The target is the ribonuclease P protein component from Chloroflexota.

Target sequence: MIVMRRQNDFRRVRHSGRSWVHPLAVLQIIKNSRSYSRIGFVASRHVGNAVKRNRVKRLMREAFHHHESNILDGWDLLLIARPTLGNCNVDDVISAVYYLLSQSALLINSGTENSR

Starting nanobody (VHH) sequence: QVQLQESGGGLVQAGGSLRLSCTTSGRTDSIKAISWFRQAPGEEREFVGAIFLLGDITYYADSVKGRFTISRDNAKNTFYLQMNSLKTEDTAVYYCAAKKGYAVLRVRSMNYWGQGTQVTVSS

Computed backbone of the complex, before any changes:
Amino acid sequence: MIVMRRQNDFRRVRHSGRSWVHPLAVLQIIKNSRSYSRIGFVASRHVGNAVKRNRVKRLMREAFHHHESNILDGWDLLLIARPTLGNCNVDDVISAVYYLLSQSALLINSGTENSR
Amino acid sequence: QVQLQESGGGLVQAGGSLRLSCTTSGRTDSIKAISWFRQAPGEEREFVGAIFLLGDITYYADSVKGRFTISRDNAKNTFYLQMNSLKTEDTAVYYCAAKKGYAVLRVRSMNYWGQGTQVTVSS
Repeated sequence: MIVMRRQNDFRRVRHSGRSWVHPLAVLQIIKNSRSYSRIGFVASRHVGNAVKRNRVKRLMREAFHHHESNILDGWDLLLIARPTLGNCNVDDVISAVYYLLSQSALLINSGTENSR
Repeated sequence: QVQLQESGGGLVQAGGSLRLSCTTSGRTDSIKAISWFRQAPGEEREFVGAIFLLGDITYYADSVKGRFTISRDNAKNTFYLQMNSLKTEDTAVYYCAAKKGYAVLRVRSMNYWGQGTQVTVSS
């Protein structure tokens, strides 16, 4: 899975994608024309200072990596931290990512819980 | 310490409705979510749905989606499971459980459990 880094890609997903909400994060998705999926991580100034935003992005990347092999191909995904995420441990974020992927129907094996 | 008390179980005809209640008491300030689980005879306890207290965001198992609704009454410290269009396969003991975090799908992740209430759906 490829990390999106271009602002135009972020704008497209945020503008035209569908959204699902969790207390810790929002997931936005849109179908792409590739044989693989791409992921972007967003932590705005509402999350906190640069140190906090970097920590939040690290948590989201780690949690997303936990589920990465169970995600359908052909989608552009944007995972947007809510301020509450900065106060959570990685296990909470792993569960949040699973919830969002399940709700958006992106899981290959939708019956599998976070198996920790 | 958190206490959970389920009520509202009973016998109901297929196609009917029933509302379960889960009343919480004790030191509830750390609770982030309430989940409902159910267990049919000879089966493992399975996830039914959950409500996250921040924003009242709900999540349901596919088998009950569109038929069951979770809500709460903050003034009464009570959570509800509204069960509509009941089927015989919904027959089970229903449990509410409380979680101090956001991992709500697994039985082993829950911090506190109620005693359960029986729901029987007759054909």

Every binding outcome here is computed from the interface of a predicted structure, and nothing is measured.

## Round 1: Y102I

The interaction made by the Y102I variant is predicted to lose strength against the parent sequence, meaning the best design so far. The binder's Y102, in CDR3, rests against target H22, P23, L24, C88 and D92, while its backbone hydrogen-bonds to D92 and S95. With isoleucine, no reliable binding pose emerges. A short, branched side chain probably cannot cover the surface that the ring spans, so tyrosine stays.

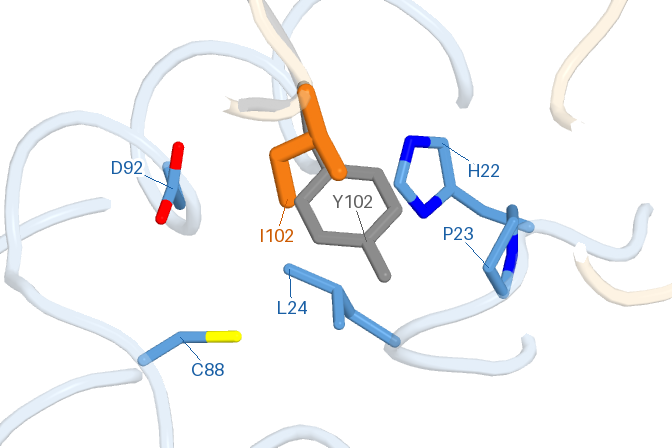
Y102I laid onto the parent's pose, with the old side chain in gray, the new one in orange and target H22, P23, L24, C88 and D92 in blue. Each close-up shows one of several predicted models, with close polar atoms joined by dashes; some don't hold up in repeat predictions, and the text doesn't count them.

## Round 2: L105V

Carrying L105V, the binder is expected to bind worse than the parent sequence. This CDR3 leucine lies against target Y98 and E113, whereas the valine variant cannot be placed with confidence. Valine may give up reach without offering any new interaction in return, and the mutation is dropped.

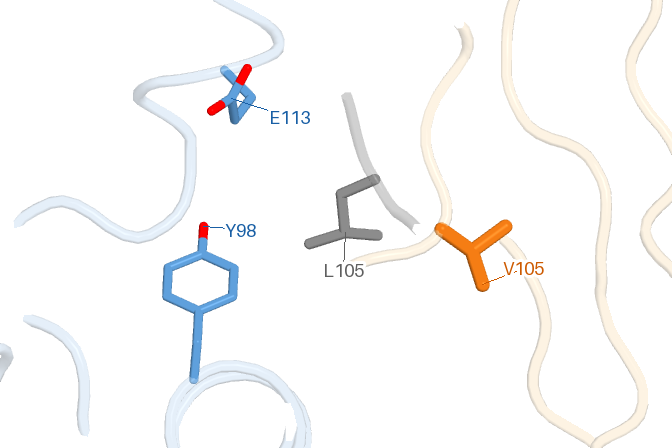
L105V beside target Y98 and E113.

## Round 3: A103F

Here's what A103F does to this binder: it lowers predicted affinity. The CDR3 alanine only grazes target D92 and S95, and phenylalanine leaves the pose uncertain. Light contact need not mean spare room, and a large nonpolar ring likely fits poorly beside these polar residues. Alanine is retained.

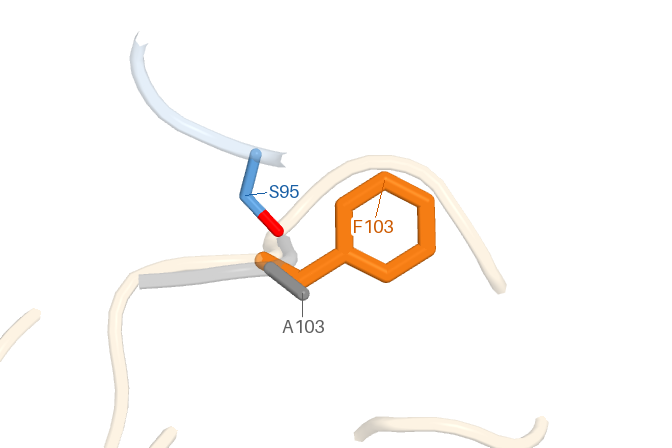
A103F next to target S95.

## Round 4: N111D

With N111D in place, modelled binding stays level. Neither asparagine nor aspartate at this CDR3 position makes lasting contact with the target, which may be why the added negative charge matters little. The mutation is not carried forward.

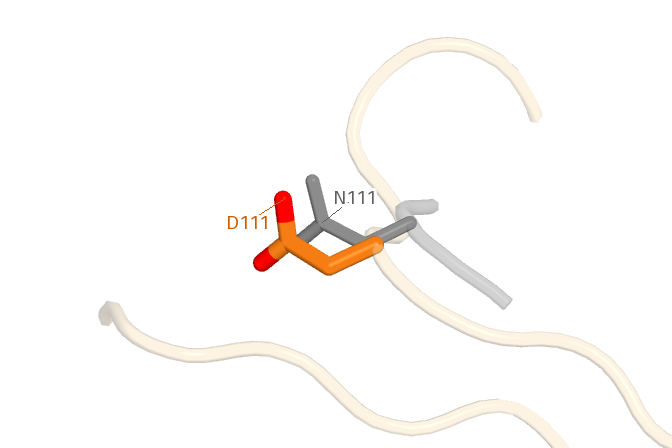
N111D, with no target residue near enough to be drawn.

## Round 5: L54N

The L54N variant makes a weaker predicted interaction than the parent sequence. In CDR2, the binder's L54 sits against target P23, but with asparagine the complex has no dependable pose. Proline's ring offers a nonpolar surface that plausibly suits leucine better than an amide, and leucine remains.

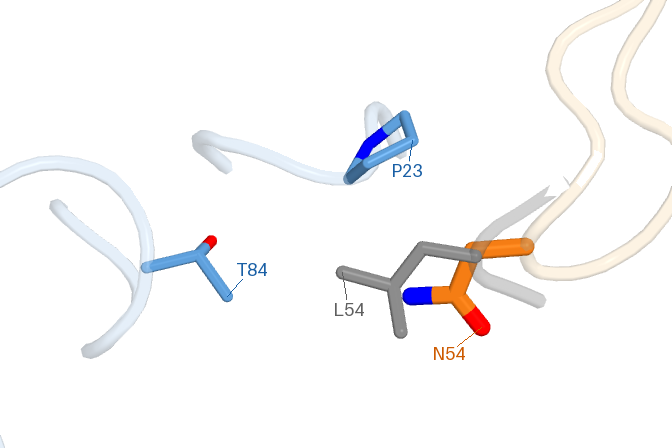
L54N near target P23 and T84.

## Round 6: Y59R

Carrying Y59R, the binder is predicted to bind less well than the parent sequence. The CDR2 tyrosine leans on target Y99 and hydrogen-bonds to target S102. Arginine can also donate hydrogen bonds, but its flexible, charged chain may be a poor substitute for a rigid ring. The variant yields no convincing pose and is set aside.

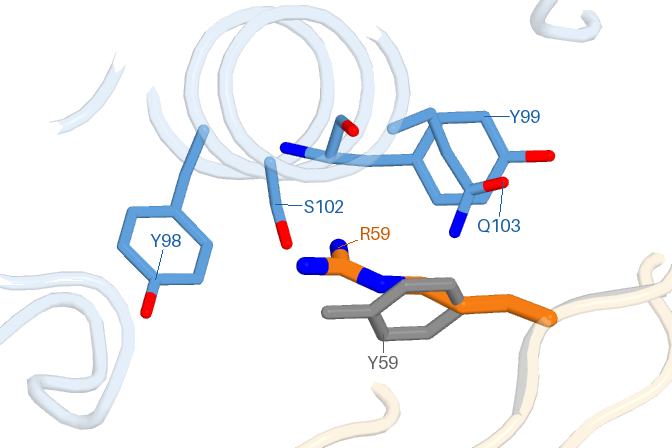
Y59R laid onto the parent's pose, with target Y98, Y99, S102 and Q103.

## Round 7: F52W

Here's what F52W does in the prediction: it raises affinity. Tryptophan at this CDR2 position meets the same target residues as phenylalanine, namely H22, P23 and Y99. Its larger ring system probably covers this cluster of rings more fully. The gain comes even though the binder's Y102 loses its backbone hydrogen bond to target S95, and F52W joins the parent sequence.

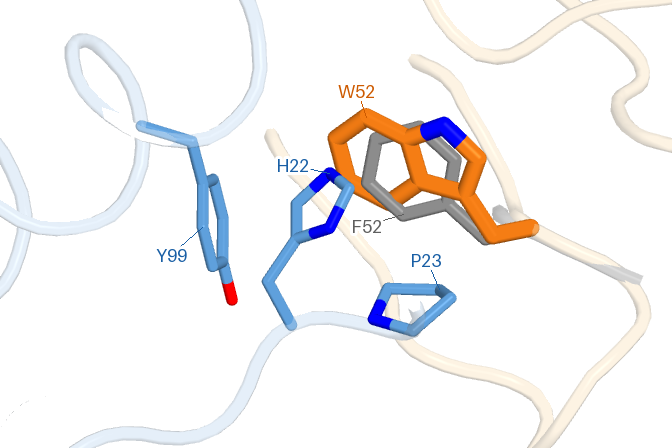
F52W among target H22, P23 and Y99.

## Round 8: T58M

With T58M in place, computed binding holds steady. Threonine and methionine at this CDR2 position both merely brush target Y99, suggesting that the side chain contributes little. The backbone hydrogen bond from binder Y102 to target S95 returns, but without an overall gain, so threonine is kept.

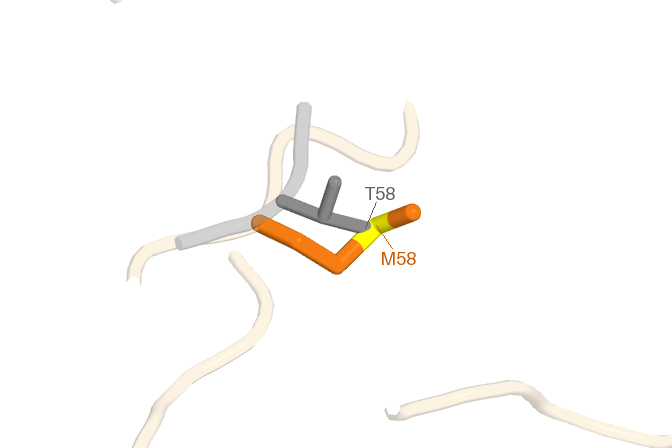
T58M, with no target residue close enough to show.

## Round 9: Y102V

The modelled interaction of the Y102V variant is far weaker than that of the parent sequence. The binder's tyrosine contacts target H22, P23, L24, C88 and D92, with a backbone hydrogen bond to D92, while valine gives no trustworthy pose and is rejected. Together with Y102I, this suggests that hydrophobicity alone is not enough here and that the broad ring matters.

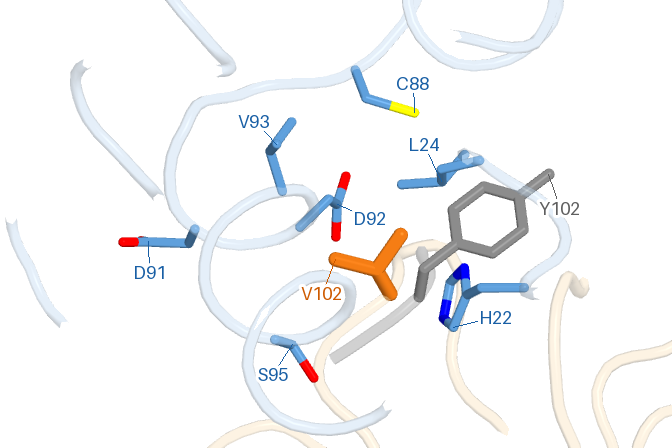
Y102V laid onto the parent's pose, among target residues including H22, L24, C88, D92 and S95.

## Round 10: R106T

Carrying R106T, the binder is expected to bind far worse than the parent sequence. This CDR3 arginine lies against S115 near the target's C-terminus, and the threonine variant has no well-defined placement. That modest contact does not explain so large a loss. Arginine stays.

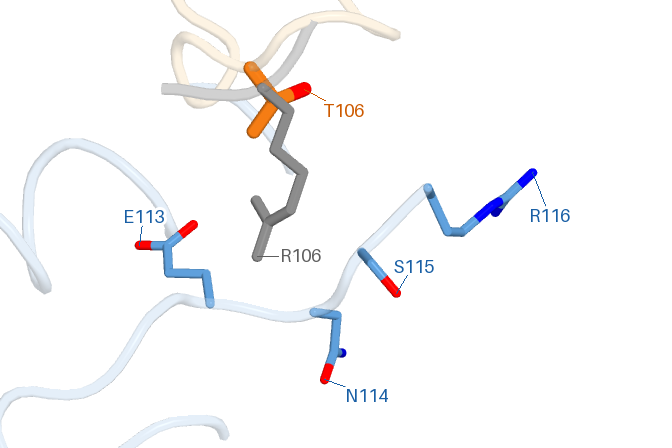
R106T laid onto the parent's pose, beside target E113, N114, S115 and R116.

## Round 11: A103S

Here's what A103S does to this binder: it leaves predicted affinity about the same. Where the CDR3 alanine skims target D91, D92 and S95, serine makes a backbone hydrogen bond to D92. A small polar residue seems to be tolerated, but a new hydrogen bond does not guarantee a gain. The parent sequence is unchanged.

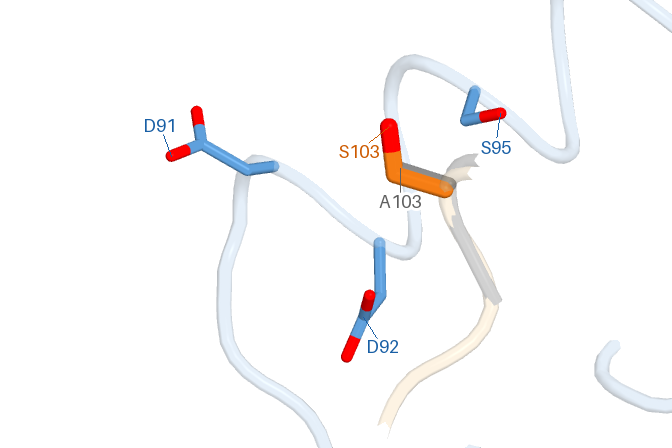
A103S facing target D91, D92 and S95.

## Round 12: G101K

With G101K in place, predicted binding falls sharply. The CDR3 glycine makes only glancing contact with target D92. Lysine could in principle pair with that acid, yet the variant finds no reliable pose. The loop may need glycine's small size or backbone freedom, and glycine is retained.

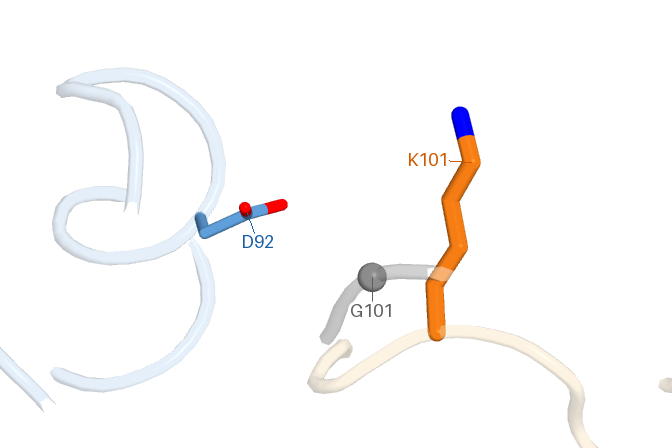
G101K near target D92.

## Round 13: W52Y

The interaction made by the W52Y variant is computed to lose much strength against the parent sequence. The binder's tryptophan nestles against target H22, P23 and Y99, whereas tyrosine leaves the docking uncertain and is discarded. Its smaller ring likely covers less of the patch, and its hydroxyl may lack a partner.

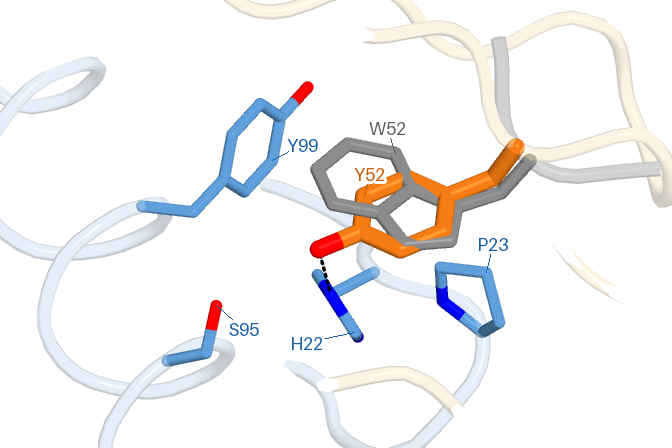
W52Y with target H22, P23, S95 and Y99.

## Round 14: A103L

Carrying A103L, the binder is predicted to bind much worse than the parent sequence. Alanine's faint contact with target D91, D92 and S95 gives way to a complex with no clear pose. As with phenylalanine, nonpolar bulk probably crowds the aspartates or shields them from water without offering a hydrogen bond. The mutation is dropped.

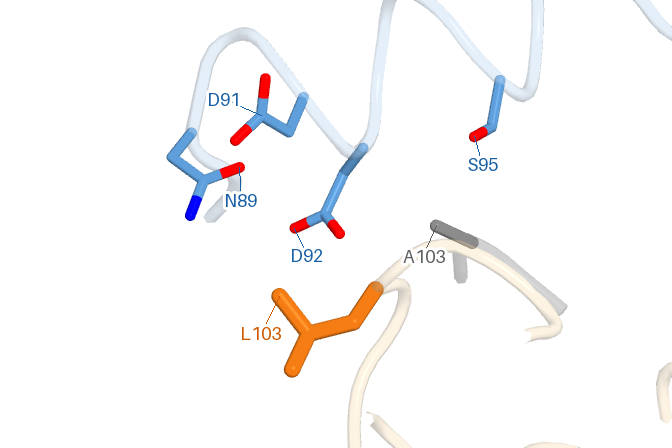
A103L beside target N89, D91, D92 and S95.

## Round 15: A103T

Here's what A103T does to this binder: it raises modelled affinity. Alanine hardly reaches target D91, D92 and S95, but threonine makes both backbone and side-chain hydrogen bonds to D92. Elsewhere, the binder's T58 gains a backbone hydrogen bond to target Y99. Since serine brings no gain, threonine's extra methyl group may help orient the hydroxyl while adding a little packing. A103T joins F52W in the parent sequence.

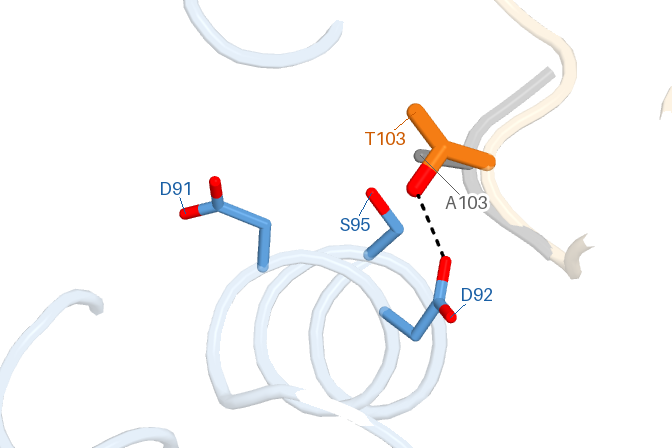
A103T facing target D91, D92 and S95.

## Round 16: L54E

With L54E in place, expected binding drops steeply. The binder's leucine covers target P23, and the glutamate variant cannot be positioned reliably. Burying a charge against proline is likely costly, and the result agrees with L54N in pointing to a nonpolar preference. Leucine is kept.

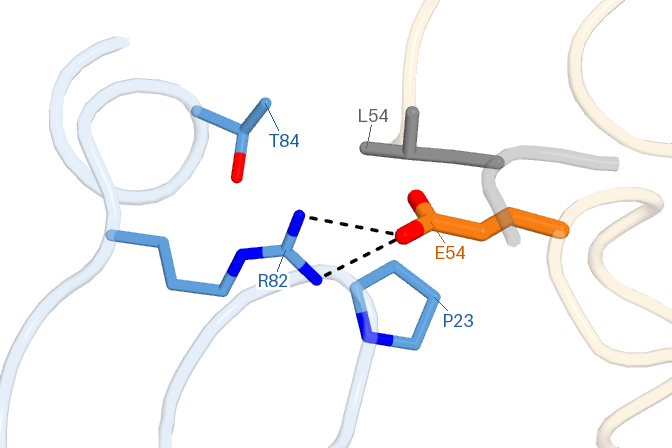
L54E near target P23, R82 and T84.

## Round 17: W52V

The W52V variant makes a far weaker predicted interaction than the parent sequence. Valine is presumably too short to bridge target H22, P23 and Y99 as the binder's tryptophan does, and no credible pose results. Tryptophan stays.

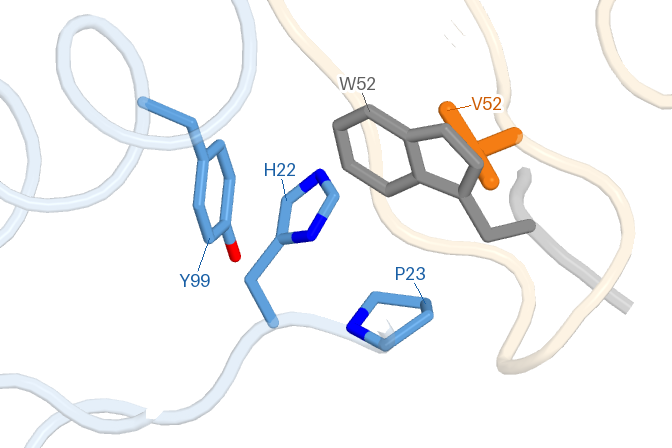
W52V with target H22, P23 and Y99.

## Round 18: L105S

Carrying L105S, the binder is predicted to bind far better than the parent sequence. By now the CDR3 leucine rests only on target E113, and serine replaces that contact with a hydrogen bond to the same residue. The binder's Y102 meanwhile loses its backbone hydrogen bond to target D92.

A hydroxyl is plausibly a better neighbor for glutamate than a hydrocarbon is. Valine, tried on an earlier parent, also shortens the side chain but fares worse, so polarity seems to matter more than size alone. L105S is carried forward.

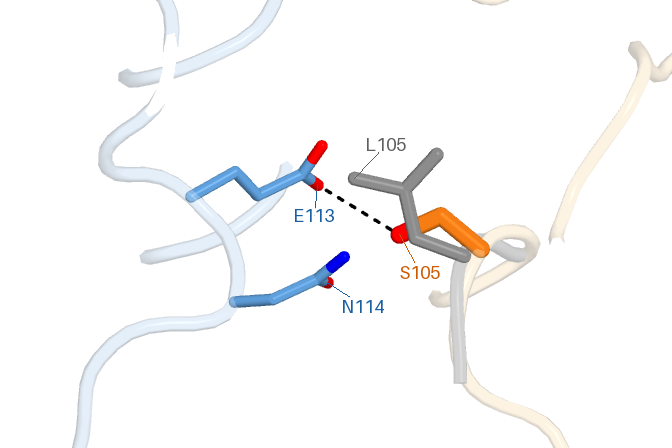
L105S beside target E113 and N114.

## Round 19: W52M

Here's what W52M does to this binder: it greatly lowers predicted affinity. Methionine still touches target H22, P23 and Y99, as tryptophan does. Binder Y102 regains contact with target H22 and its backbone hydrogen bond to D92, while binder T58 loses its backbone hydrogen bond to target Y99. A flexible chain can apparently reach the same residues without fitting them as well as a broad, flat ring. The mutation is not kept.

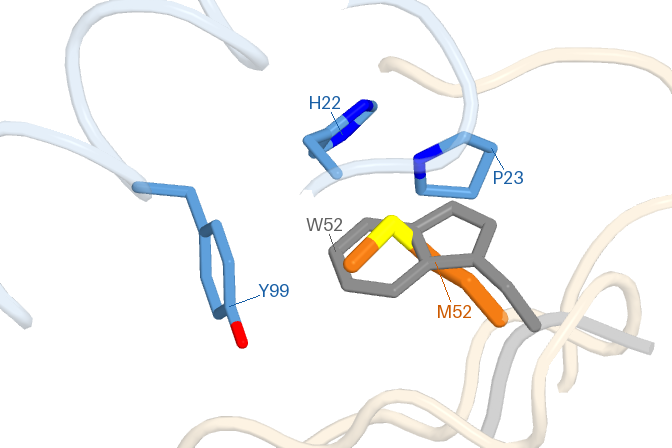
W52M among target H22, P23 and Y99.

## The resulting design

The best design carries F52W/A103T/L105S. It is predicted to bind far better than the starting nanobody, and its interface is modelled with confidence.

Final sequence: QVQLQESGGGLVQAGGSLRLSCTTSGRTDSIKAISWFRQAPGEEREFVGAIWLLGDITYYADSVKGRFTISRDNAKNTFYLQMNSLKTEDTAVYYCAAKKGYTVSRVRSMNYWGQGTQVTVSS

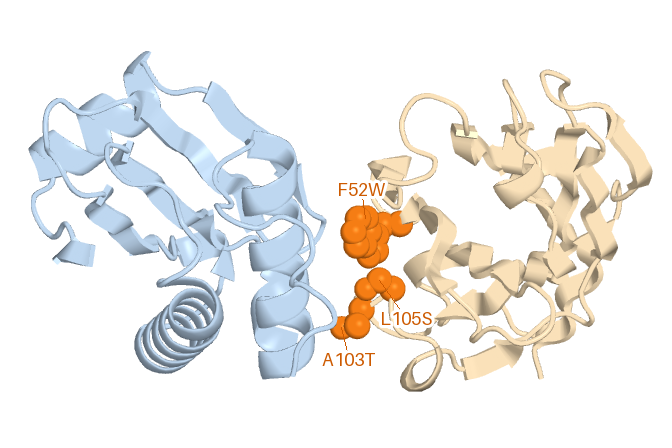
The whole final complex, with the target in pale blue, the binder in pale orange and the side chains of F52W/A103T/L105S as orange spheres.

## What this target wants from a binder

The predictions favor aromatic and nonpolar side chains over the target patch formed by V21, H22, P23 and Y99. In the binder's CDR2, tryptophan is the best residue tried at position 52, with L54 on target P23 and the unmutated I57 across the patch. Binder T58 hydrogen-bonds to target Y99 through the backbone, and binder Y59 lies against that same tyrosine, now hydrogen-bonding to target E113. From CDR3, Y102 lays its ring over target P23, L24, C88 and D92.

Beside the target's acidic residues, the predictions favor small side chains bearing a hydroxyl. Binder T103 hydrogen-bonds to target D92 and rests against S95, while binder S105 hydrogen-bonds to target E113.

On the binder, the predictions argue against replacing W52 with anything smaller that was tried, Y102 with a branched aliphatic residue, or Y59 with arginine. They also disfavor polar or acidic residues at 54, nonpolar bulk at 103 and valine at 105. They favor leaving G101 and R106 alone as well, because the one mutation tried at each sharply weakens predicted binding despite their sparse contacts.